The target is a NUDIX domain-containing protein from Naumannella, or possibly just one domain of it. The binding site spans a stretch of helices, several strands and the loops between them, and the design facing it is a 64-residue minibinder with three helices.

Target sequence: MSADPLGLLVEGLTDPGAAVDNTRWRSVPRQPRKAAVLALFGLADRGPQIVLTERAADLRSHPGQVSLPGGAVEPADPDLPATALREAAEEVALRTDTVQILGELPPVPVPVSHFNVTAVIGRWQNPHALRAADPAEVAAVHQVPIEVLAAPQTRCTAVHPRGFTSPGFVFGTDSGREVFVWGLTAFLLDALLRLGGWEQPWQVERRLPVPKERL

Starting binder: MSRSYFEAILEFLRMQKQFQEEFEELLEEAENEEELDEVIDEVAAIEGFPDEEMREELRKRRRR

Backbone model:
Amino acid sequence: MSADPLGLLVEGLTDPGAAVDNTRWRSVPRQPRKAAVLALFGLADRGPQIVLTERAADLRSHPGQVSLPGGAVEPADPDLPATALREAAEEVALRTDTVQILGELPPVPVPVSHFNVTAVIGRWQNPHALRAADPAEVAAVHQVPIEVLAAPQTRCTAVHPRGFTSPGFVFGTDSGREVFVWGLTAFLLDALLRLGGWEQPWQVERRLPVPKERL
Amino acid sequence: MSRSYFEAILEFLRMQKQFQEEFEELLEEAENEEELDEVIDEVAAIEGFPDEEMREELRKRRRR
């Protein structure tokens, strides 16, 4: 019985089975660029929660894609955790000295944009208020309870108009808006639920089209 | 039935192969900046970190 709600996640980061050699799935011949995203776990009354952002729609005034804070590596970044923390500070006003870095997941190649994306796992030791600090890129910030992400009624199979599928997460915010997560971010959330020991059974045949504003 | 991180990423990579083939063609065939921007938006939504550097890299894929 672990007193630490992140205990299984931390254990999974050091497990040899979680350490995956990504050379087995090389998807492009060119040297990919590197990006990092931050999976930031805070504790609240309802247990652990994770920070998600809604990207600003260009000049279209639509809520954009839902993602973890993050972006491309820059020359001044000494490592991937530094990239993830810098982007979170810029996007959501995170004070980086409030975060304990727990580890990194193996990188995921994304072959169309030609990046390797690494999820950096952080424990938020001293939570504070966040805000959409870069309005050109971020429209909203959400702190989402893991129990909401894991709930069977949240889960779906997201269907792109071209027929591609991914995990999907559909839930309401305090403002009454519905958030829909799909694509790479949803694959990462699904993996985090498994590693953290939070996964619950859900109806994989519940197929929902990706809303137009999330494409 | 628990699944490892490895299994989740394999599911993503299977979807990516079909995605890559279709969207590389769409990027090359875009006739104007509006069509190109729409394709770039779809790629960014799927691949999960739509920042300006990603968008700039995708614009380089267009062939004219």

Nothing here is measured: the structures are predictions, and each effect on binding is a judgement computed from the modelled interface.

## Variant 1: R3S

R3S leaves predicted binding about the same. The binder's Arg3, in helix 1, lies against the target's Arg194, while serine has no lasting contact. Losing that packing may offset any relief from separating like charges. The starting design remains the template.

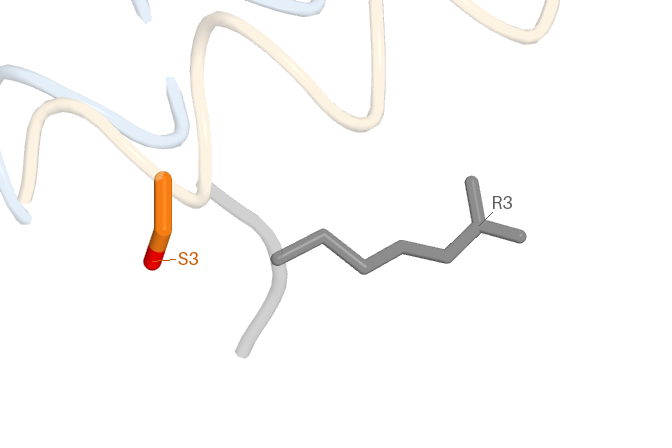
R3S with the old binder laid onto the new pose, old side chain gray and new orange; target residues would be blue, but none is close enough to draw. Only one of the repeated predictions is pictured each time, with dashes for its possible hydrogen bonds; the text counts only contacts that most of the models share.

## Variant 2: S2E

Computed binding hardly moves with S2E. Near the binder's N-terminus, Ser2 only grazes the target's Glu199. Glutamate reaches the target's Asp15, but pairing two acids presumably offers little, and the replacement is dropped.

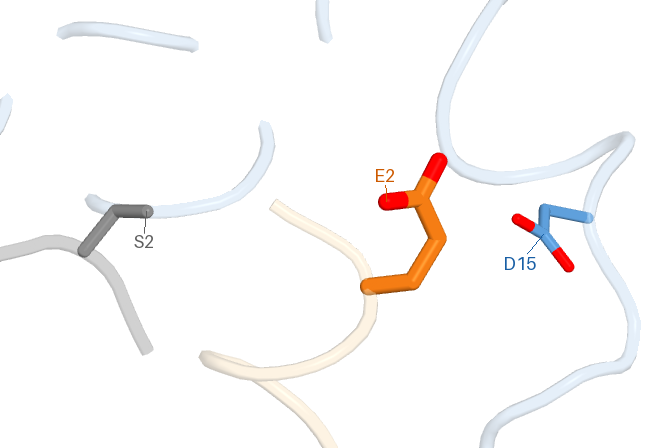
S2E and target Asp15, with the old binder laid onto the new pose.

## Variant 3: F12Y

The F12Y variant is predicted to bind worse. Phe12, in binder helix 1, nestles among the target's Val108, Val110, Leu184 and Phe187. Tyrosine loses the Val110 contact, and its hydroxyl probably suits this greasy pocket poorly. The template keeps phenylalanine.

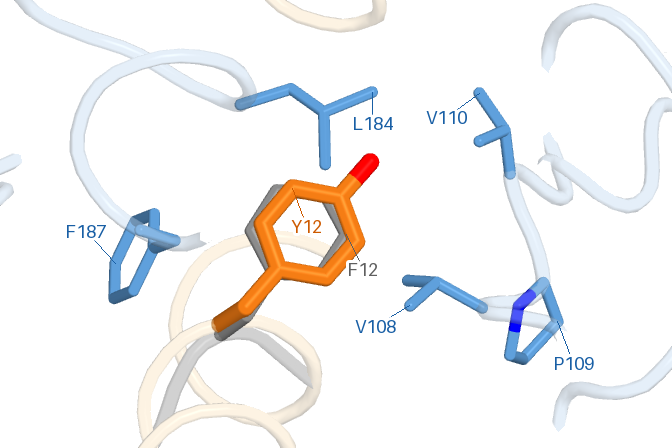
F12Y among target Val108, Pro109, Val110, Leu184 and Phe187.

## Variant 4: F12M and G48H

With F12M and G48H together, computed binding goes down. Methionine also misses the target's Val110. In the loop after binder helix 2, histidine presses against target Ser67 and Leu184, which glycine only brushes, and the backbone hydrogen bond from binder Ile46 to Leu184 disappears. Either replacement could be responsible, and neither is kept.

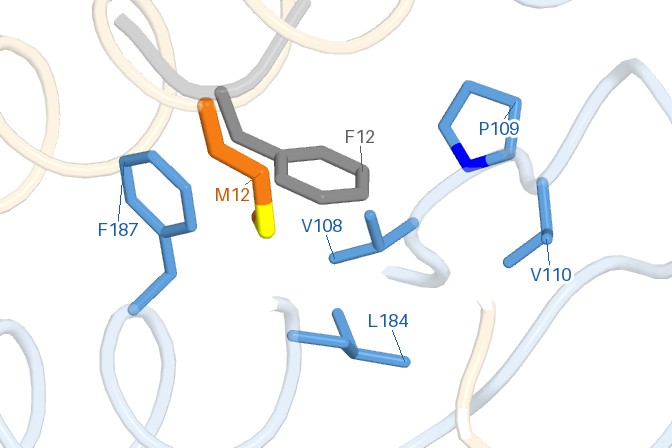
F12M beside target Val108, Val110, Leu184 and Phe187.

## Variant 5: F12I and E47R

Combining F12I with E47R gives far worse predicted binding. The complex has no reliable pose, so the new contacts are unknown. The pair removes the pocket-filling ring along with Glu47 of binder helix 2, which hydrogen-bonds to the target's Val112 and Ser113 backbone and the Ser113 side chain. Arginine is a poor mimic of that acceptor, but the blame cannot be divided. The template stands.

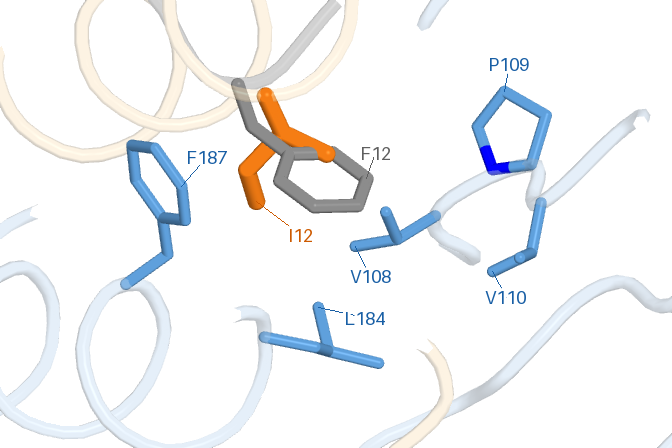
F12I with target Val108, Val110, Leu184 and Phe187.

## Variant 6: S4I and E52R

The variant carrying S4I and E52R is predicted to bind better. In binder helix 1, Ser4 scarcely reaches the target's Arg194, whereas isoleucine lies against both Arg194 and Leu195. In helix 3, Glu52 has no consistent partner, but arginine forms a salt bridge with target Glu137. Either gain could explain the result, and both replacements enter the template.

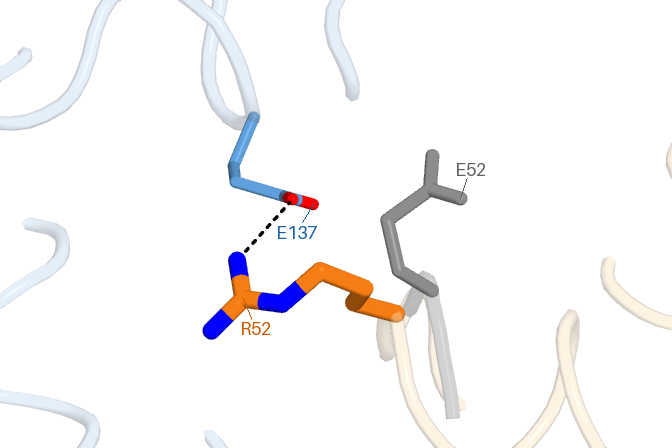
E52R and target Glu137.

## Variant 7: E53A

E53A makes no real difference to computed binding. Glu53, in binder helix 3, forms a salt bridge with the target's Arg33 and touches Ala72, but also sits near the acidic Glu74. Alanine gives up attraction and repulsion alike, which may cancel. Glu53 stays.

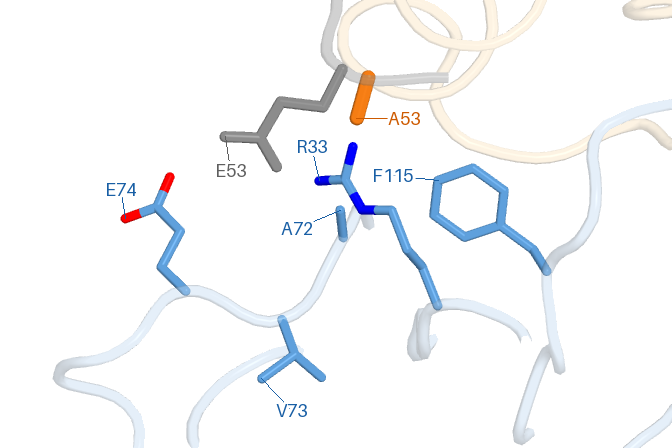
E53A near target Arg33, Ala72, Glu74 and Phe115.

## Variant 8: G48S

Computed binding drops with G48S. Like glycine, serine only skims the target's Ser67, Leu184 and Thr185, adding a faint touch on Gln65, so the contacts do not explain the loss. The binder's loop may need glycine's backbone freedom, which would also fit the histidine variant. Glycine is retained.

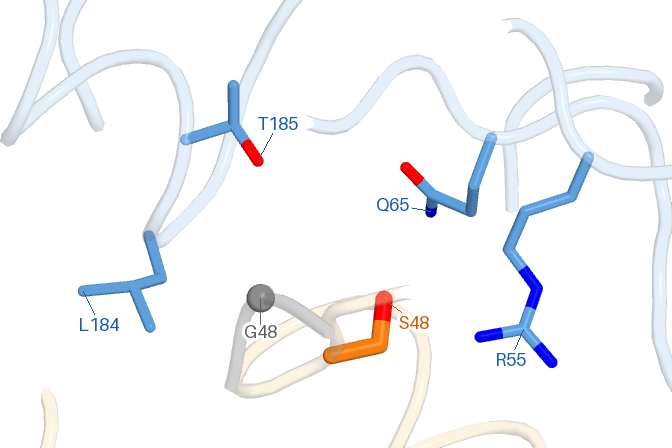
G48S near target Arg55, Gln65, Leu184 and Thr185.

## Variant 9: E22P

For E22P, computed binding goes up. Glu22, in binder helix 1, has a salt bridge with the target's Arg162, which proline merely brushes. Elsewhere, binder Gln16 gains a hydrogen bond to the target's Pro109 backbone, and binder Met1 meets target Leu13. Proline tends to bend helices, so it may reseat this one. This variant becomes the template.

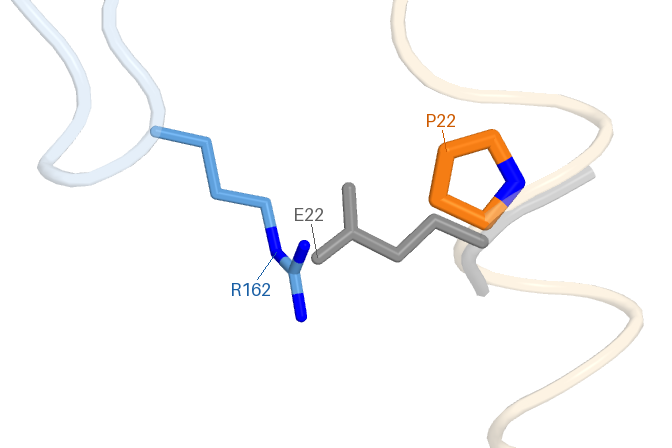
E22P beside target Arg162.

## Variant 10: L26V and R55A

L26V plus R55A is predicted to bind far worse. No trustworthy pose emerges, and the old contacts do not say why: Leu26 in binder helix 1 only grazes the target's Arg162, and Arg55 in binder helix 3 has no regular target partner. One or both may support the binder's own fold. Both replacements are discarded.

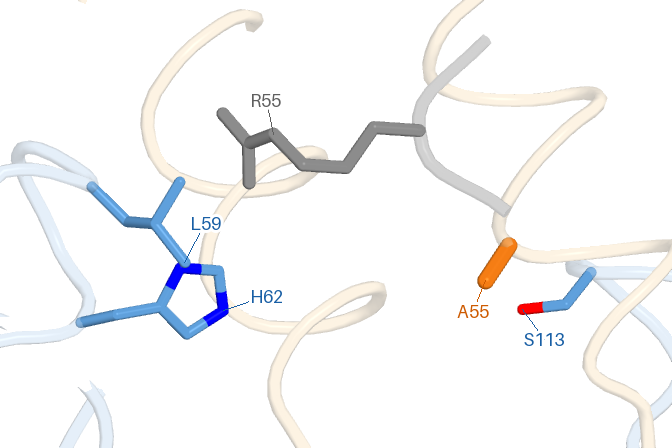
R55A with target Leu59, His62 and Ser113, the variant laid onto the earlier design's pose.

## Variant 11: M1F

M1F sends computed binding sharply down. The binder's N-terminal methionine fits against the target's Gly12, Leu13, Pro106 and Leu195. Phenylalanine trades Leu13 and Pro106 for Leu9, and the distant salt bridges of binder Arg52 and Glu53 vanish. A rigid ring may fit less well here than a flexible chain. Met1 stays.

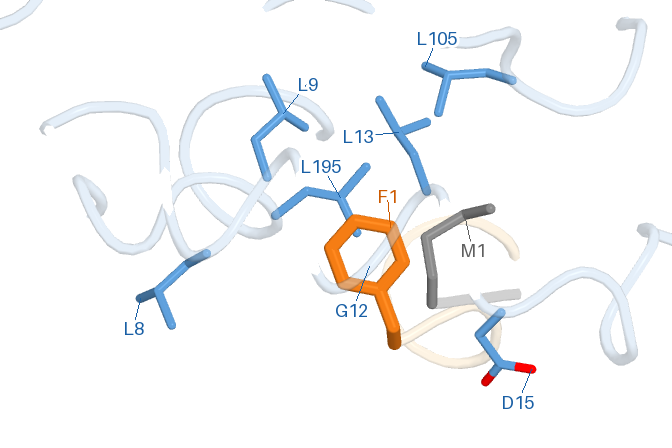
M1F among target Leu9, Gly12, Leu13 and Leu195.

## Variant 12: I46L

With I46L, the binder is predicted to bind worse. At this helix 2 position, either residue contacts the target's Phe164 and Trp182 and makes a backbone hydrogen bond with Leu184. The contacts offer no explanation, though isoleucine's branching may give a closer fit. The template is unchanged.

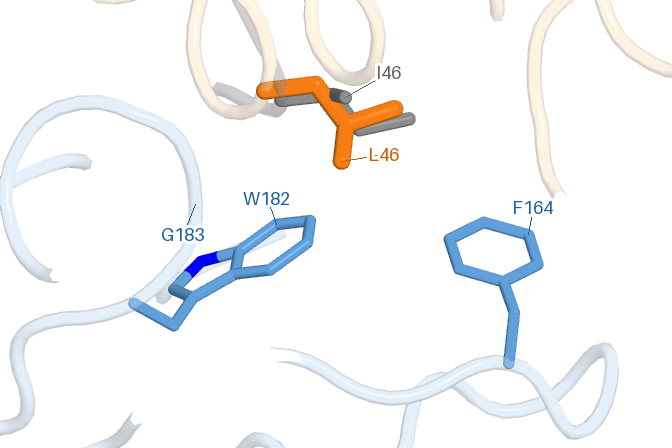
I46L against target Phe164, Trp182 and Gly183.

## Variant 13: A45K

Computed binding falls steeply with A45K. Ala45, in binder helix 2, tucks against the target's Gln65 and Trp182. Lysine keeps Trp182 and hydrogen-bonds to the target's Leu215 backbone, but loses Gln65, as does binder Asp41 with its backbone hydrogen bond. A long side chain seems hard to accommodate here, and alanine remains.

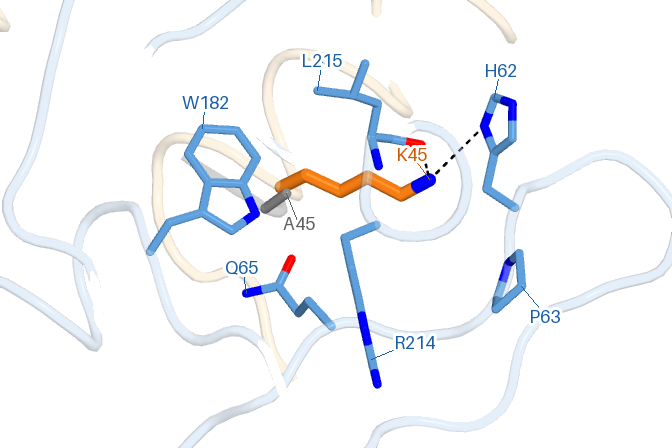
A45K near target Gln65, Trp182, Arg214 and Leu215.

## Variant 14: A8Y and L10R

Together, A8Y and L10R are predicted to bind much worse. Ala8, in binder helix 1, sits against the target's Ala191 and Arg194, and tyrosine swaps Arg194 for Leu188. Binder Leu10 lightly touches target Arg24, while arginine finds no stable partner. Crowding at position 8 or a positive charge near Arg24 could be the cause. Neither replacement carries forward.

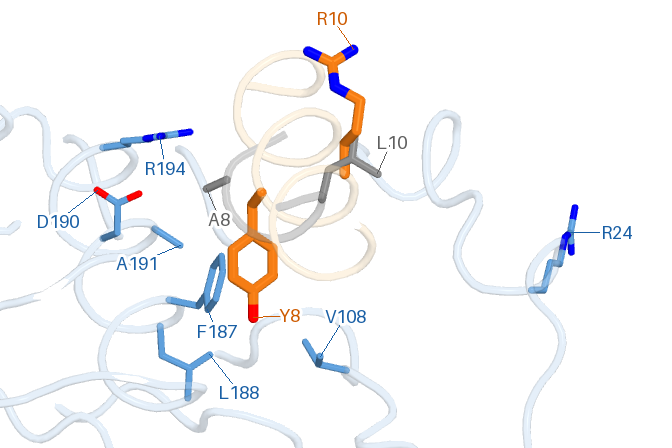
A8Y and L10R with target Arg24, Leu188, Ala191 and Arg194.

## Variant 15: P50Q

P50Q is predicted to bind better. In the loop before binder helix 3, proline rests against the target's Arg55, whereas glutamine hydrogen-bonds to it through the backbone, perhaps helped by a freer loop. Binder Met1 also gains a backbone hydrogen bond with target Ala18, and binder Phe19 reaches target Pro111. Although the Arg52 salt bridge to target Glu137 is lost, this becomes the template.

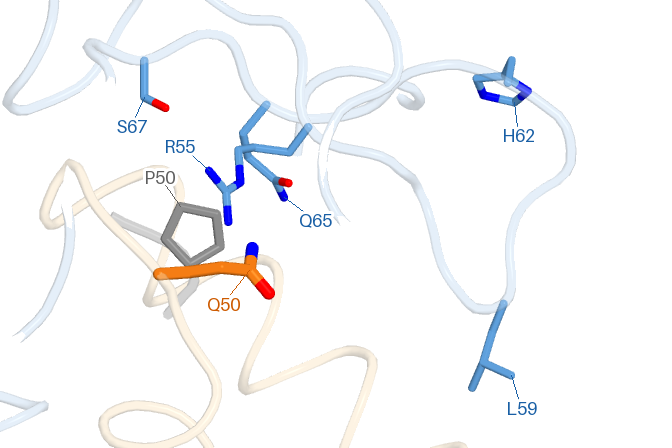
P50Q near target Arg55, His62, Gln65 and Ser67.

## Variant 16: A45M and R61Q

Pairing A45M with R61Q brings computed binding far down. Methionine keeps alanine's contacts with the target's Gln65 and Trp182. In binder helix 3, glutamine retains arginine's hold on target His114, but its hydrogen bond to the backbone shifts from Val112 to Ser113. These small changes hardly explain the loss. Bulk at position 45 would fit the lysine result, though R61Q may contribute. Both are left out.

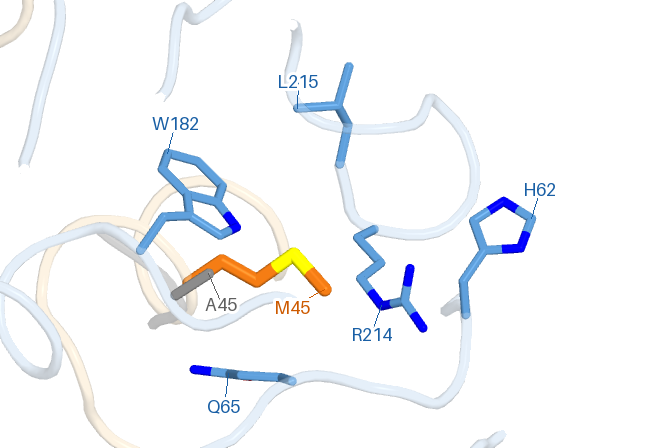
A45M near target His62, Gln65, Trp182 and Leu215.

## Variant 17: F6G and M54E

The F6G and M54E variant is predicted to bind far worse. Phe6, in binder helix 1, lies against the target's Arg24 and Trp25, and glycine abandons both while probably weakening the helix. Met54, in helix 3, touches target Ser113 and Phe115, but glutamate keeps only Phe115, putting a charge beside a hydrophobic ring. The effects cannot be separated, and the template stays.

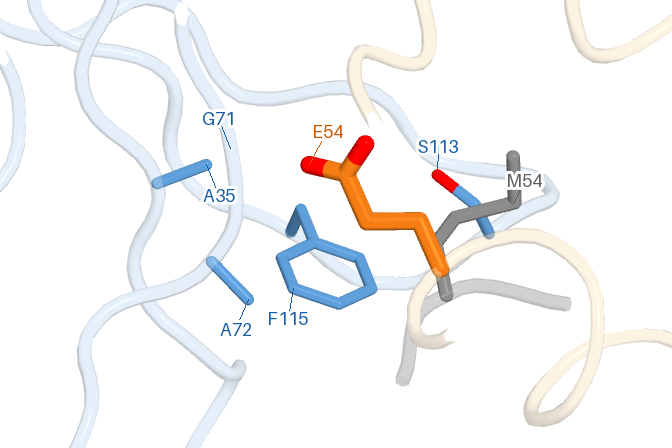
M54E near target Ala35, Ala72, Ser113 and Phe115.

## The resulting design

The best design is variant 15, which carries S4I, E22P, P50Q and E52R. It is predicted to bind far better than the start, with a confidently modelled interface.

Final binder: MSRIYFEAILEFLRMQKQFQEPFEELLEEAENEEELDEVIDEVAAIEGFQDREMREELRKRRRR

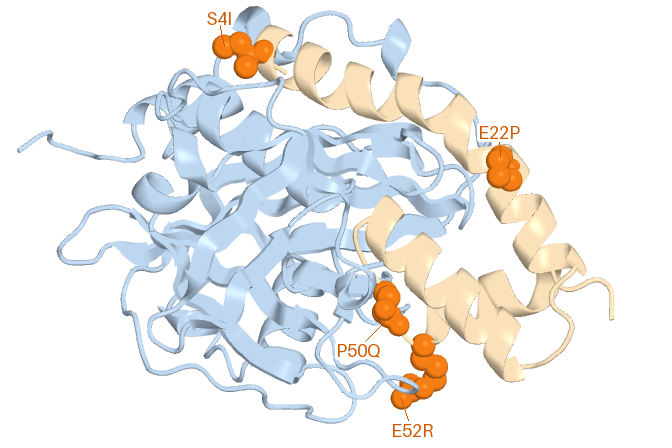
The whole final complex, target pale blue and binder pale orange, with side chains that differ from the start as orange spheres.

## What this target wants

The predictions favor a hydrophobic face on binder helix 1, centred on Phe12 in the pocket of target Val108, Val110, Leu184 and Phe187. Flexible Met1 is preferred to phenylalanine. Ile4, Phe6 and small Ala8 also line the interface, although they are tested only in paired replacements.

Around the end of helix 2, they favor a small side chain at 45, isoleucine at 46, glycine at 48 and glutamine over proline at 50. Binder Glu47 and Arg61 hydrogen-bond to the target's Val112 to His114 loop, with Met54 alongside, and all look worth keeping, again on paired evidence. Proline is favored over glutamate at 22, possibly for its effect on helix shape.

Individual salt bridges appear less important, since those from binder positions 22, 52 and 53 can each go without a net predicted loss, and positions 2 and 3 tolerate the replacements tried. The predictions argue against a hydroxyl in the Phe12 pocket, bulk at 45 and a side chain at 48. They also suggest caution with Leu26 and Arg55 of the binder, which may matter despite hardly meeting the target.